# A nanobody against a 2Fe-2S ferredoxin

How can a binder grip a surface where greasy side chains lie among acidic ones and exposed backbone? Burying the nonpolar groups is favorable, but covering the polar ones strips away water that needs replacing. That was the problem posed by this site on the 2Fe-2S ferredoxin from Aphanothecaceae, a small electron carrier. All structures and binding effects here were computed, and none has been tested experimentally.

Target sequence: MSRTPKIDETFSVTLINEKRDLDKTILVSEREIILDIAEQEQLKLPYSCRAGACIDCLGKVVKGQVDQSEKALEFLKPDELKAGYVLLCACSPRSDCVIETHQAEELFGED

Starting nanobody (VHH): EVQLVESGGGLVQAGGSLRLSCAASGFTISNKYGTWYRQAPGKEREWVAAINSDGNAGYADSVKGRFTISRDNSKNTVYLQMNSLKPEDTAVYYCNVVFISLSGRVRTYWGQGTQVTVSS

In silico complex, binder last:
């Protein structure tokens, strides 16, 4: 395979949370971090570390595929990874996907 | 019967050190995430550090190199070693333990906090 630079593939990432009336689709490239693009789109998603080293940004992939950083893969437990849990601050899409946000909601104050 | 209790806070001069402890009773921490947050008067709660069940840790940029989170599962306790303290580290420090239950819900236990005051 050639090692020349390539244009990143871009995917639709749909962020949902029924309790918060969130149902928003954003466009995220395979090199971009989902949390970063969500913030650029003015979405208020929880985070703390932005480095895959805490669970404040916890999401759950309902459909599709993401790639998580090595640090995020080490931080989450194997059973949690198998169940679709992801750290939004340290993952990028590899397909169109649907992700439930605010999975660690008890860590933050609620309205 | 289920409690997290923080201790080790107090008054210290800038440049000094404190070690916070977060002791759990009524449950075990060995398979759970430990986290420290802090809140200064009039400010939002700020994440400080987190540690997973294997000891992998992360830190807020404001404390990297100065604070170390650790755990001792045999003592059912999470620690925060705070070195090179600055007046801006003054806050109530809260311990938090988190896990994902068998039902797939995130569960959390909070301590009541310990005051850390750093004088100039």
């Amino acid at each position: 395979m050639s090692r020349t630079p390539k244009i990143d593939e871009t995917f639709s990432v749909t962020l949902i949370n029924e309790k918060r009336d969130l149902d928003k689709t954003i466009l995220v490239s395979e090199r971009e971090i989902i949390l970063d693009i969500a913030e650029q789109e003015q979405l208020k998603l929880p985070y703390s570390c932005r480095a895959g080293a805490c669970i404040d940004c916890l999401g759950k992939v309902v459909k599709g595929q993401v790639d998580q950083s090595e640090k995020a893969l080490e931080f989450l437990k194997p059973d949690e990874l198998k169940a679709g849990y992801v750290l939004l601050c340290a993952c990028s899409p590899r397909s169109d996907c649907v992700i439930e946000t605010h999975q660690a909601e008890e860590l933050f104050g609620e309205d | 019967e289920v409690q997290l209790v923080e201790s080790g806070g107090g008054l210290v001069q800038a440049g000094g050190s404190l070690r916070l402890s977060c002791a759990a009773s009524g449950f075990t921490i060995s398979n759970k995430y430990g986290t420290w947050y802090r809140q200064a008067p009039g400010k939002e709660r700020e994440w400080v550090a987190a540690i997973n069940s294997d000891g992998n840790a992360g830190y807020a940029d404001s404390v990297k190199g100065r604070f170390t989170i650790s755990r001792d599962n045999s003592k059912n306790t999470v620690y925060l070693q705070m070195n090179s303290l600055k007046p801006e580290d003054t806050a109530v420090y809260y311990c938090n333990v988190v896990f994902i239950s068998l039902s797939g819900r995130v569960r959390t236990y909070w301590g009541q906090g310990t005051q850390v005051t750093v004088s100039s």

Numbering runs sequentially along each chain, without an antibody scheme. Every change was made in the binder and compared with the baseline, the best design up to that point.

## 1. N31Q/N52V

In CDR1, N31 made a backbone hydrogen bond with target K77. In CDR2, N52 hydrogen-bonded to the backbone of target E74 and F75 and rested against F75. When we introduced N31Q/N52V, what we saw was far looser predicted binding.

No reliable pose emerged, and the baseline stood. Valine's side chain cannot hydrogen-bond, so it may have left target backbone unsatisfied, although N31Q could share the blame.

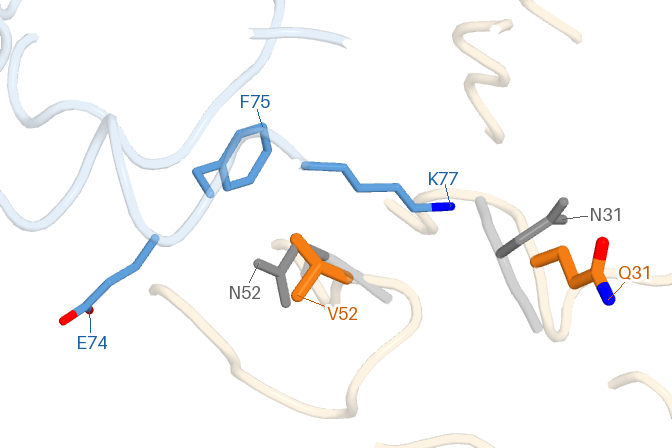
N52V and N31Q near target E74, F75 and K77, with old side chains gray, new ones orange and target residues blue. Each close-up shows one of several predicted models, with close polar atoms joined by dashes; a bond that most other predictions lack is treated as absent in the text.

## 2. G58S/G104Y

G58 in CDR2 grazed target A53, while G104 in CDR3 made a backbone hydrogen bond with target Y85. If I had to sum up the prediction for G58S/G104Y in a word, it would be neutral.

S58 lay against A53 and hydrogen-bonded to its backbone, but Y104 found no lasting partner. The pose shifted, adding contacts with target D56, L76 and Y85 and losing others with A104, E106 and L107. Gains and losses plausibly cancelled, and the baseline was kept.

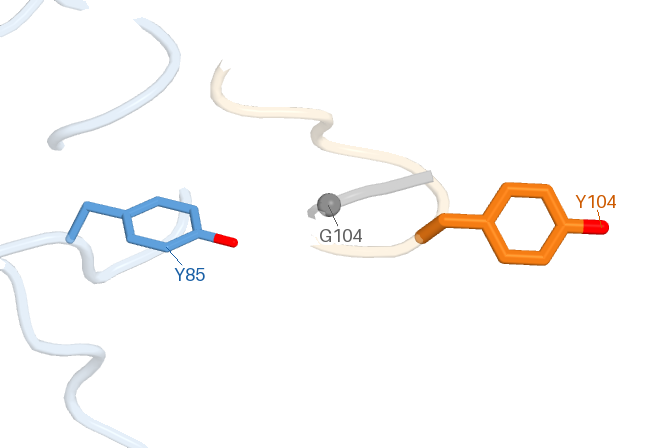
G104Y beside target Y85.

## 3. Y33V/N56G

Y33 in CDR1 lay against target I55, F75 and E80, hydrogen-bonding to E80 and to the backbone of F75 and K77. N56 in CDR2 only brushed target E74 and F75. Binding was modeled for Y33V/N56G, and the changes hurt it badly.

The complex could not be placed with confidence, so neither was kept. Valine lacks both the ring and the hydroxyl of tyrosine, which made Y33V the likelier cause.

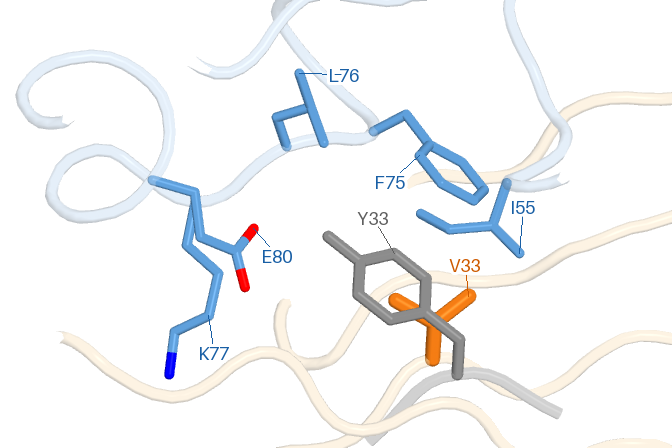
Y33V with target I55, F75, L76, K77 and E80.

## 4. N31D/R107L

N31 had its backbone hydrogen bond with target K77, and the binder's R107, in CDR3, just reached target E106. With N31D/R107L in the binder, predicted binding went up.

D31 kept the bond, and the new leucine lightly touched the target's own L107. Binder Y33 gained contact with target L76, and binder L102 with D79, while G104 lost its bond to Y85 and V106 left A104. Aspartate may have suited the nearby positive charge of K77, though no salt bridge appeared and neither change was tested alone. Both entered the baseline.

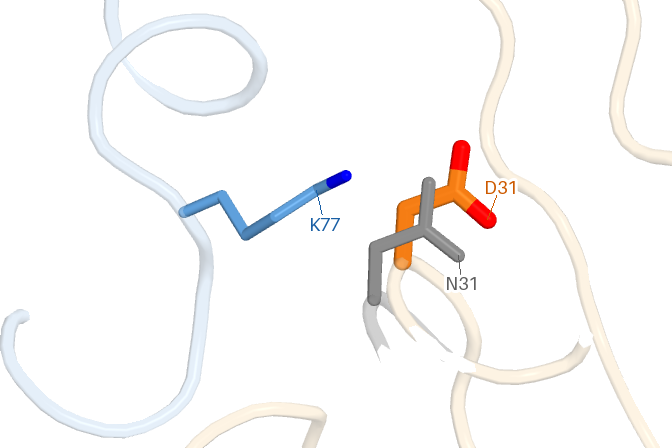
N31D beside target K77.

## 5. D31Y/Y109R

D31 held the backbone bond with target K77, whereas Y109 in CDR3 had no consistent partner. Relative to the baseline, D31Y/Y109R greatly weakened the predicted association.

There was no trustworthy pose from which to read a cause. A bulky, uncharged ring may have fitted poorly near K77, or removing Y109 may have unsettled CDR3. The baseline stood.

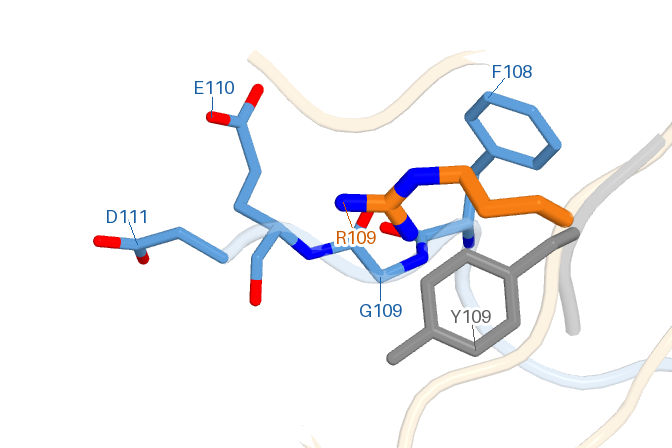
Y109R laid onto the earlier design's pose, near target F108, G109, E110 and D111.

## 6. A57G/I100L

A57 in CDR2 skimmed target A53, and I100 in CDR3 sat against target L58, E80 and Y85. Introducing A57G/I100L gave tighter predicted binding.

G57 lightly touched A53 and F75. L100 kept the same partners, and its binder neighbor S101 gained a backbone hydrogen bond with Y85. Leucine branches farther from the backbone than isoleucine, which may have let the loop settle better, though glycine could also have contributed. Both changes were carried forward.

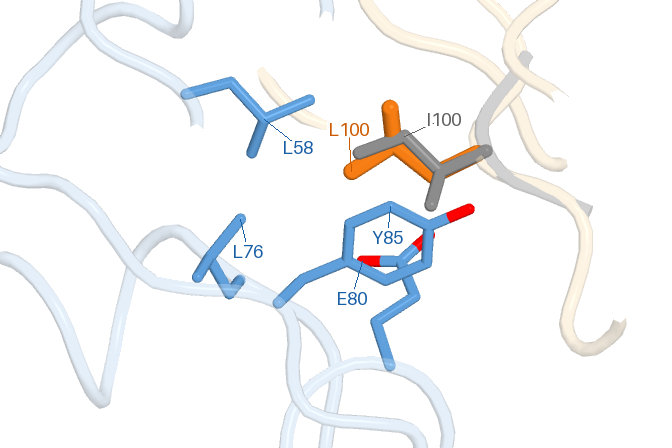
I100L among target L58, L76, E80 and Y85.

## 7. D31N/G57M/L100V

D31 was bonded to target K77, G57 brushed target A53 and F75, and L100 lay against target L58, E80 and Y85. In short, the prediction for D31N/G57M/L100V was much worse.

N31 kept the backbone bond, M57 only grazed target K71, and V100 no longer reached L58. Binder N56 gained a bond to the backbone of target E74, while T108 lost target E106. Valine was probably too short for its hydrophobic patch, but the causes could not be separated. The baseline stayed.

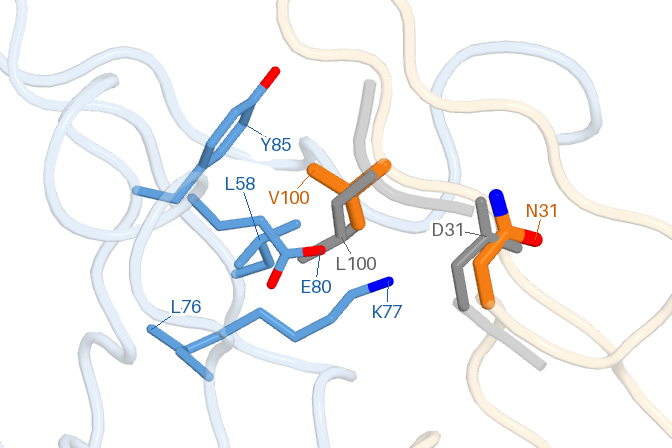
L100V and D31N with target L58, L76, K77, E80 and Y85.

## 8. G58A/T108F

G58 made glancing contact with target A53, and T108 in CDR3 rested on target E106. When binding was computed for G58A/T108F, the pair hurt it severely.

Yet A58 now pressed against A53, and F108 of the binder covered target A104, E106 and L107. These added contacts did not explain the result, a reminder that touching more need not mean fitting better. Neither change was kept.

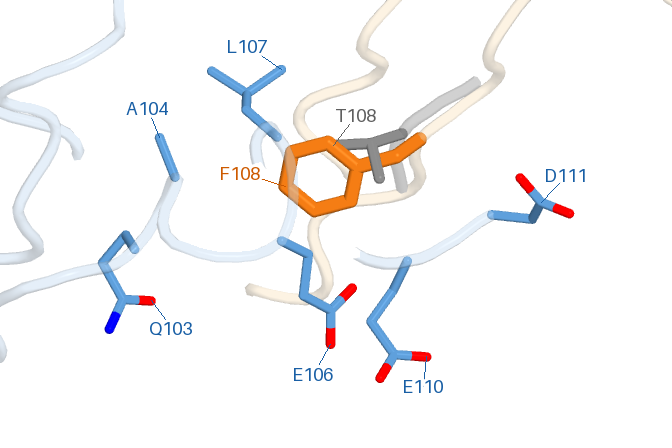
T108F with target Q103, A104, E106, L107, E110 and D111.

## 9. N56Y/L100V

N56 brushed target F75, while L100 contacted target L58, E80 and Y85. With N56Y/L100V, predicted binding went down sharply.

Y56 merely skimmed target E74 and F75. V100 again fell short of L58, and binder V106 lost contact with Y85. Seeing the same gap alongside a different companion change supported the idea that position 100 needed reach. The baseline was unchanged.

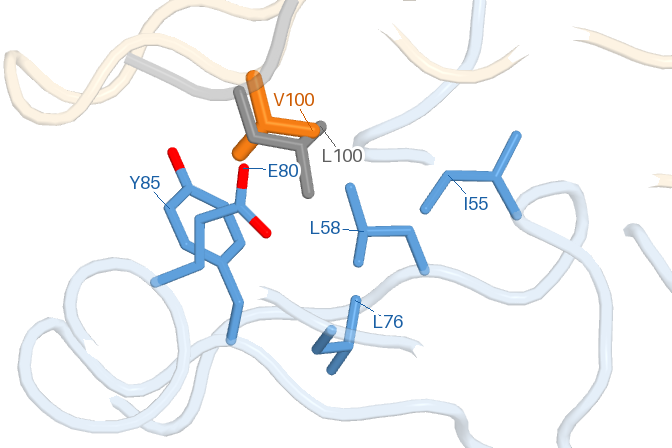
L100V near target I55, L58, L76, E80 and Y85.

## 10. D31W/T108L

D31 had its backbone bond with target K77, and T108 lay on target E106. Against the baseline, D31W/T108L weakened the modeled association substantially.

W31 made no persistent contact, and binder L102 lost target E80. There were gains too: L108 touched target A104 and E106 and formed backbone hydrogen bonds with E105 and L107, while binder D54 made a salt bridge with K77. Losing the hold at position 31 may have outweighed these, echoing the tyrosine tried there. The pair was dropped.

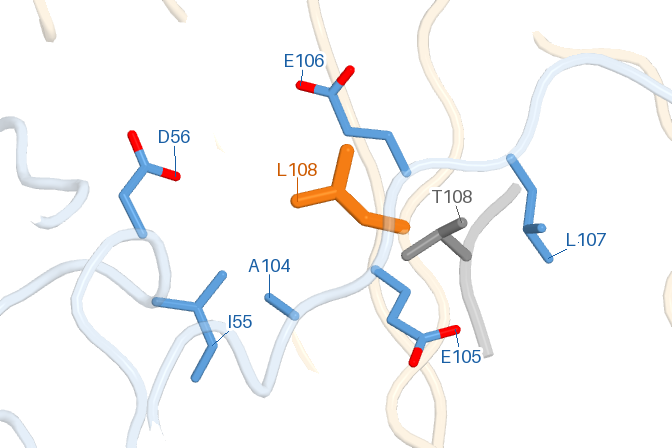
T108L with target I55, D56, A104, E105, E106 and L107.

## 11. D31N/L100I

These changes restored starting residues where D31 bonded to target K77 and L100 met target L58, E80 and Y85. On introducing D31N/L100I, we saw looser predicted binding.

N31 only grazed K77. I100 kept leucine's partners, but binder S101 lost its backbone bond with Y85. That mirrored design 6 and suggested that branching at position 100 influenced the neighboring backbone, although D31N may also have cost something. The baseline held.

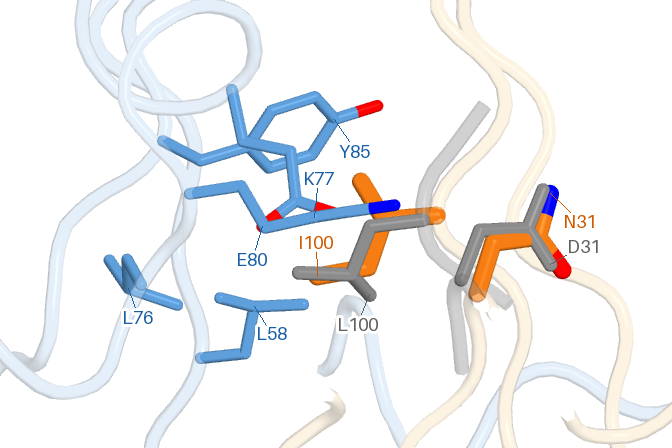
L100I and D31N with target L58, L76, K77, E80 and Y85.

## 12. S101M/T108G

S101 in CDR3 made a backbone hydrogen bond with target Y85, and T108 contacted target E106. The predicted effect of S101M/T108G was, in a word, neutral.

M101 preserved the bond, consistent with an interaction that did not need serine's side chain. G108 barely reached target L107, but binder Y37 and R45 picked up target F108, and binder R105 gained a backbone bond with Y85. These may have offset the lost threonine contact. The baseline was retained.

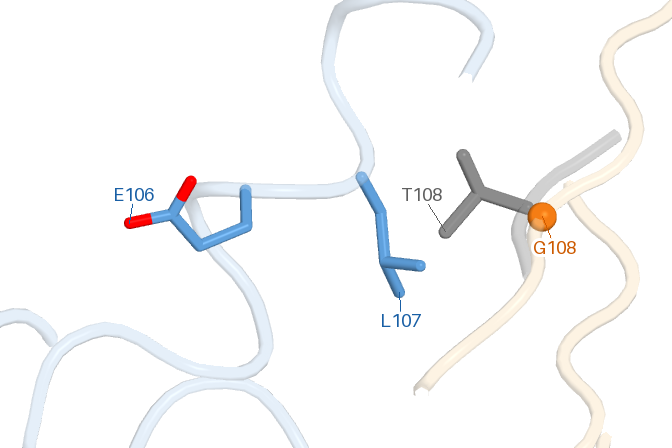
T108G beside target E106 and L107.

## 13. N52F/N56G

N52 rested on target F75 and bonded to the backbone of E74 and F75, while N56 just touched F75. Binding was modeled for N52F/N56G, and the combination hurt it greatly.

No dependable pose was found, and the baseline stood. Like valine, phenylalanine could not replace the amide's hydrogen bonds. However, N56G had also been present in design 3 and remained a suspect.

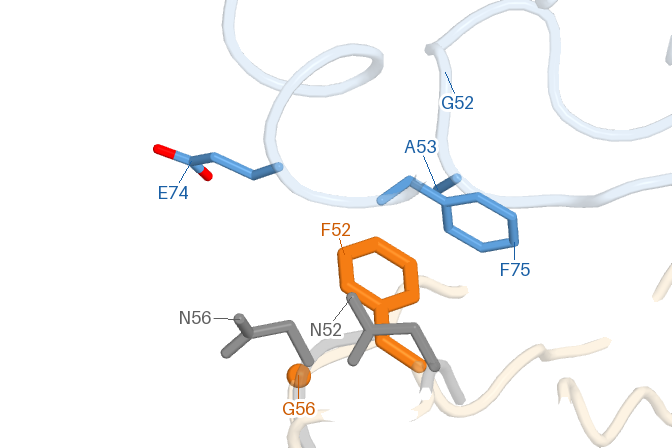
N52F and N56G near target G52, A53, E74 and F75.

## 14. Y33F/G104E

Y33 contacted target I55, F75, L76 and E80, with hydrogen bonds to E80 and the F75 and K77 backbone. G104 now only skimmed target K60, Y85 and Q103. With Y33F/G104E, expected binding went down.

F33 stayed against I55, F75 and E80 but lost L76 and the hydrogen bonds. E104 merely brushed K60, and binder D31 lost its bond with K77. The ring apparently preserved much of the fit while the missing hydroxyl cost polar contacts, though G104E may have contributed. Neither was adopted.

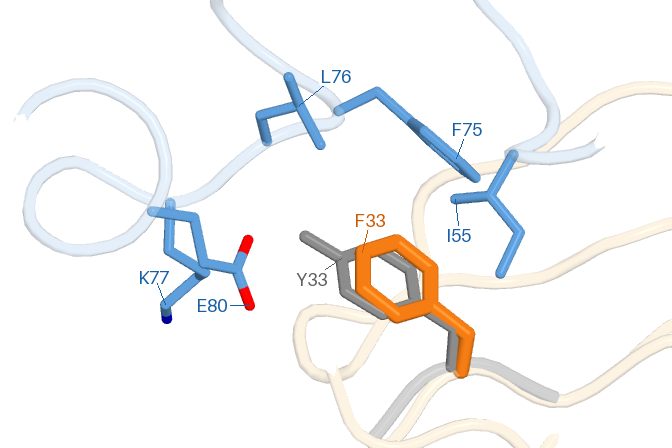
Y33F with target I55, F75, L76, K77 and E80.

## 15. N52Y/L102R

N52 bonded to the backbone of target E74 and F75, and L102 in CDR3 lay against target D79 and E80. Relative to the baseline, N52Y/L102R weakened the predicted association drastically.

The binder had no convincing pose, even with arginine offered to an acidic patch. Together with valine and phenylalanine, tyrosine suggested that position 52 needed a compact polar side chain, although each came with another change. The baseline remained.

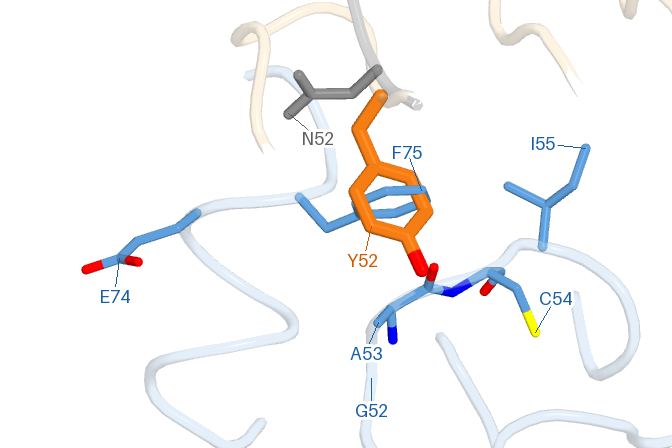
N52Y laid onto the earlier design's pose, near target G52, A53, C54, I55, E74 and F75.

## 16. N56R/V98A/T108M

N56 grazed target F75, V98 in CDR3 sat against target I55, and T108 rested on target E106. When we introduced N56R/V98A/T108M, predicted binding became tighter.

R56 lay along target E74 and formed a salt bridge with it, A98 only brushed I55, and M108 contacted target A104. The charge pair, which glycine and tyrosine could not supply, was a plausible source of the gain, but no change was isolated. All were carried forward.

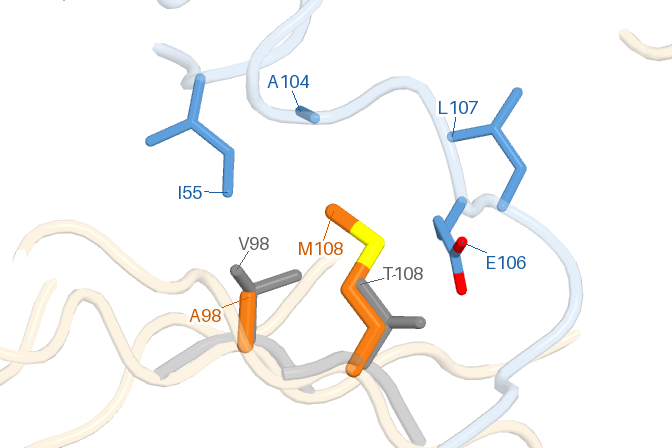
T108M and V98A with target I55, A104, E106 and L107.

## What the predictions favored

Design 16 was the best overall, carrying N31D/N56R/A57G/V98A/I100L/R107L/T108M. Its interface was modeled confidently, and its predicted binding was far better than that of the start.

Final nanobody: EVQLVESGGGLVQAGGSLRLSCAASGFTISDKYGTWYRQAPGKEREWVAAINSDGRGGYADSVKGRFTISRDNSKNTVYLQMNSLKPEDTAVYYCNVAFLSLSGRVLMYWGQGTQVTVSS

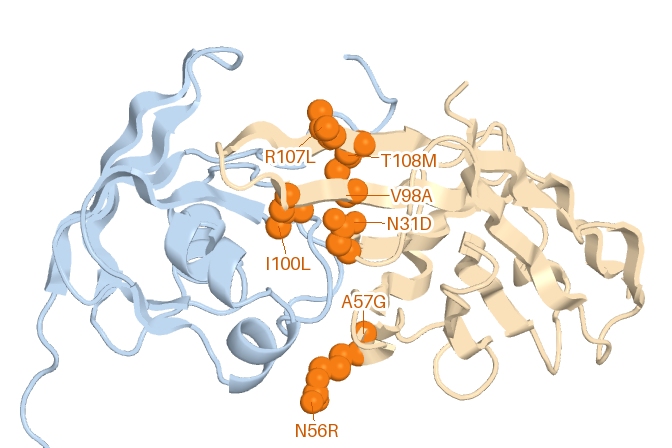
The final complex, with the target pale blue, the binder pale orange and side chains that differ from the start as orange spheres.

Because changes came in groups, the preferences at single positions remain inferences. The predictions favored precise polar contacts along target E74 to E80: tyrosine at binder position 33, for both its ring and its hydroxyl, and a small amide at 52. Around them, they favored aspartate at 31 near target K77 and arginine at 56 opposite target E74.

Against target L58 and Y85, leucine at binder position 100 was preferred to isoleucine or valine. Position 108 gave no simple size rule, with methionine in the best design, glycine tolerated, and leucine and phenylalanine in much poorer ones. The unvaried framework also carried the interface, with Y37 at target D56, W47 on S48, C49 and C54, and W110 on L107 and F108.

The models argued against large aromatics at binder position 31, nonpolar or bulky residues at 52, removing the hydroxyl at 33 and shortening 100. They favored side chains that fit the nonpolar patches while keeping the target's backbone and charges paired.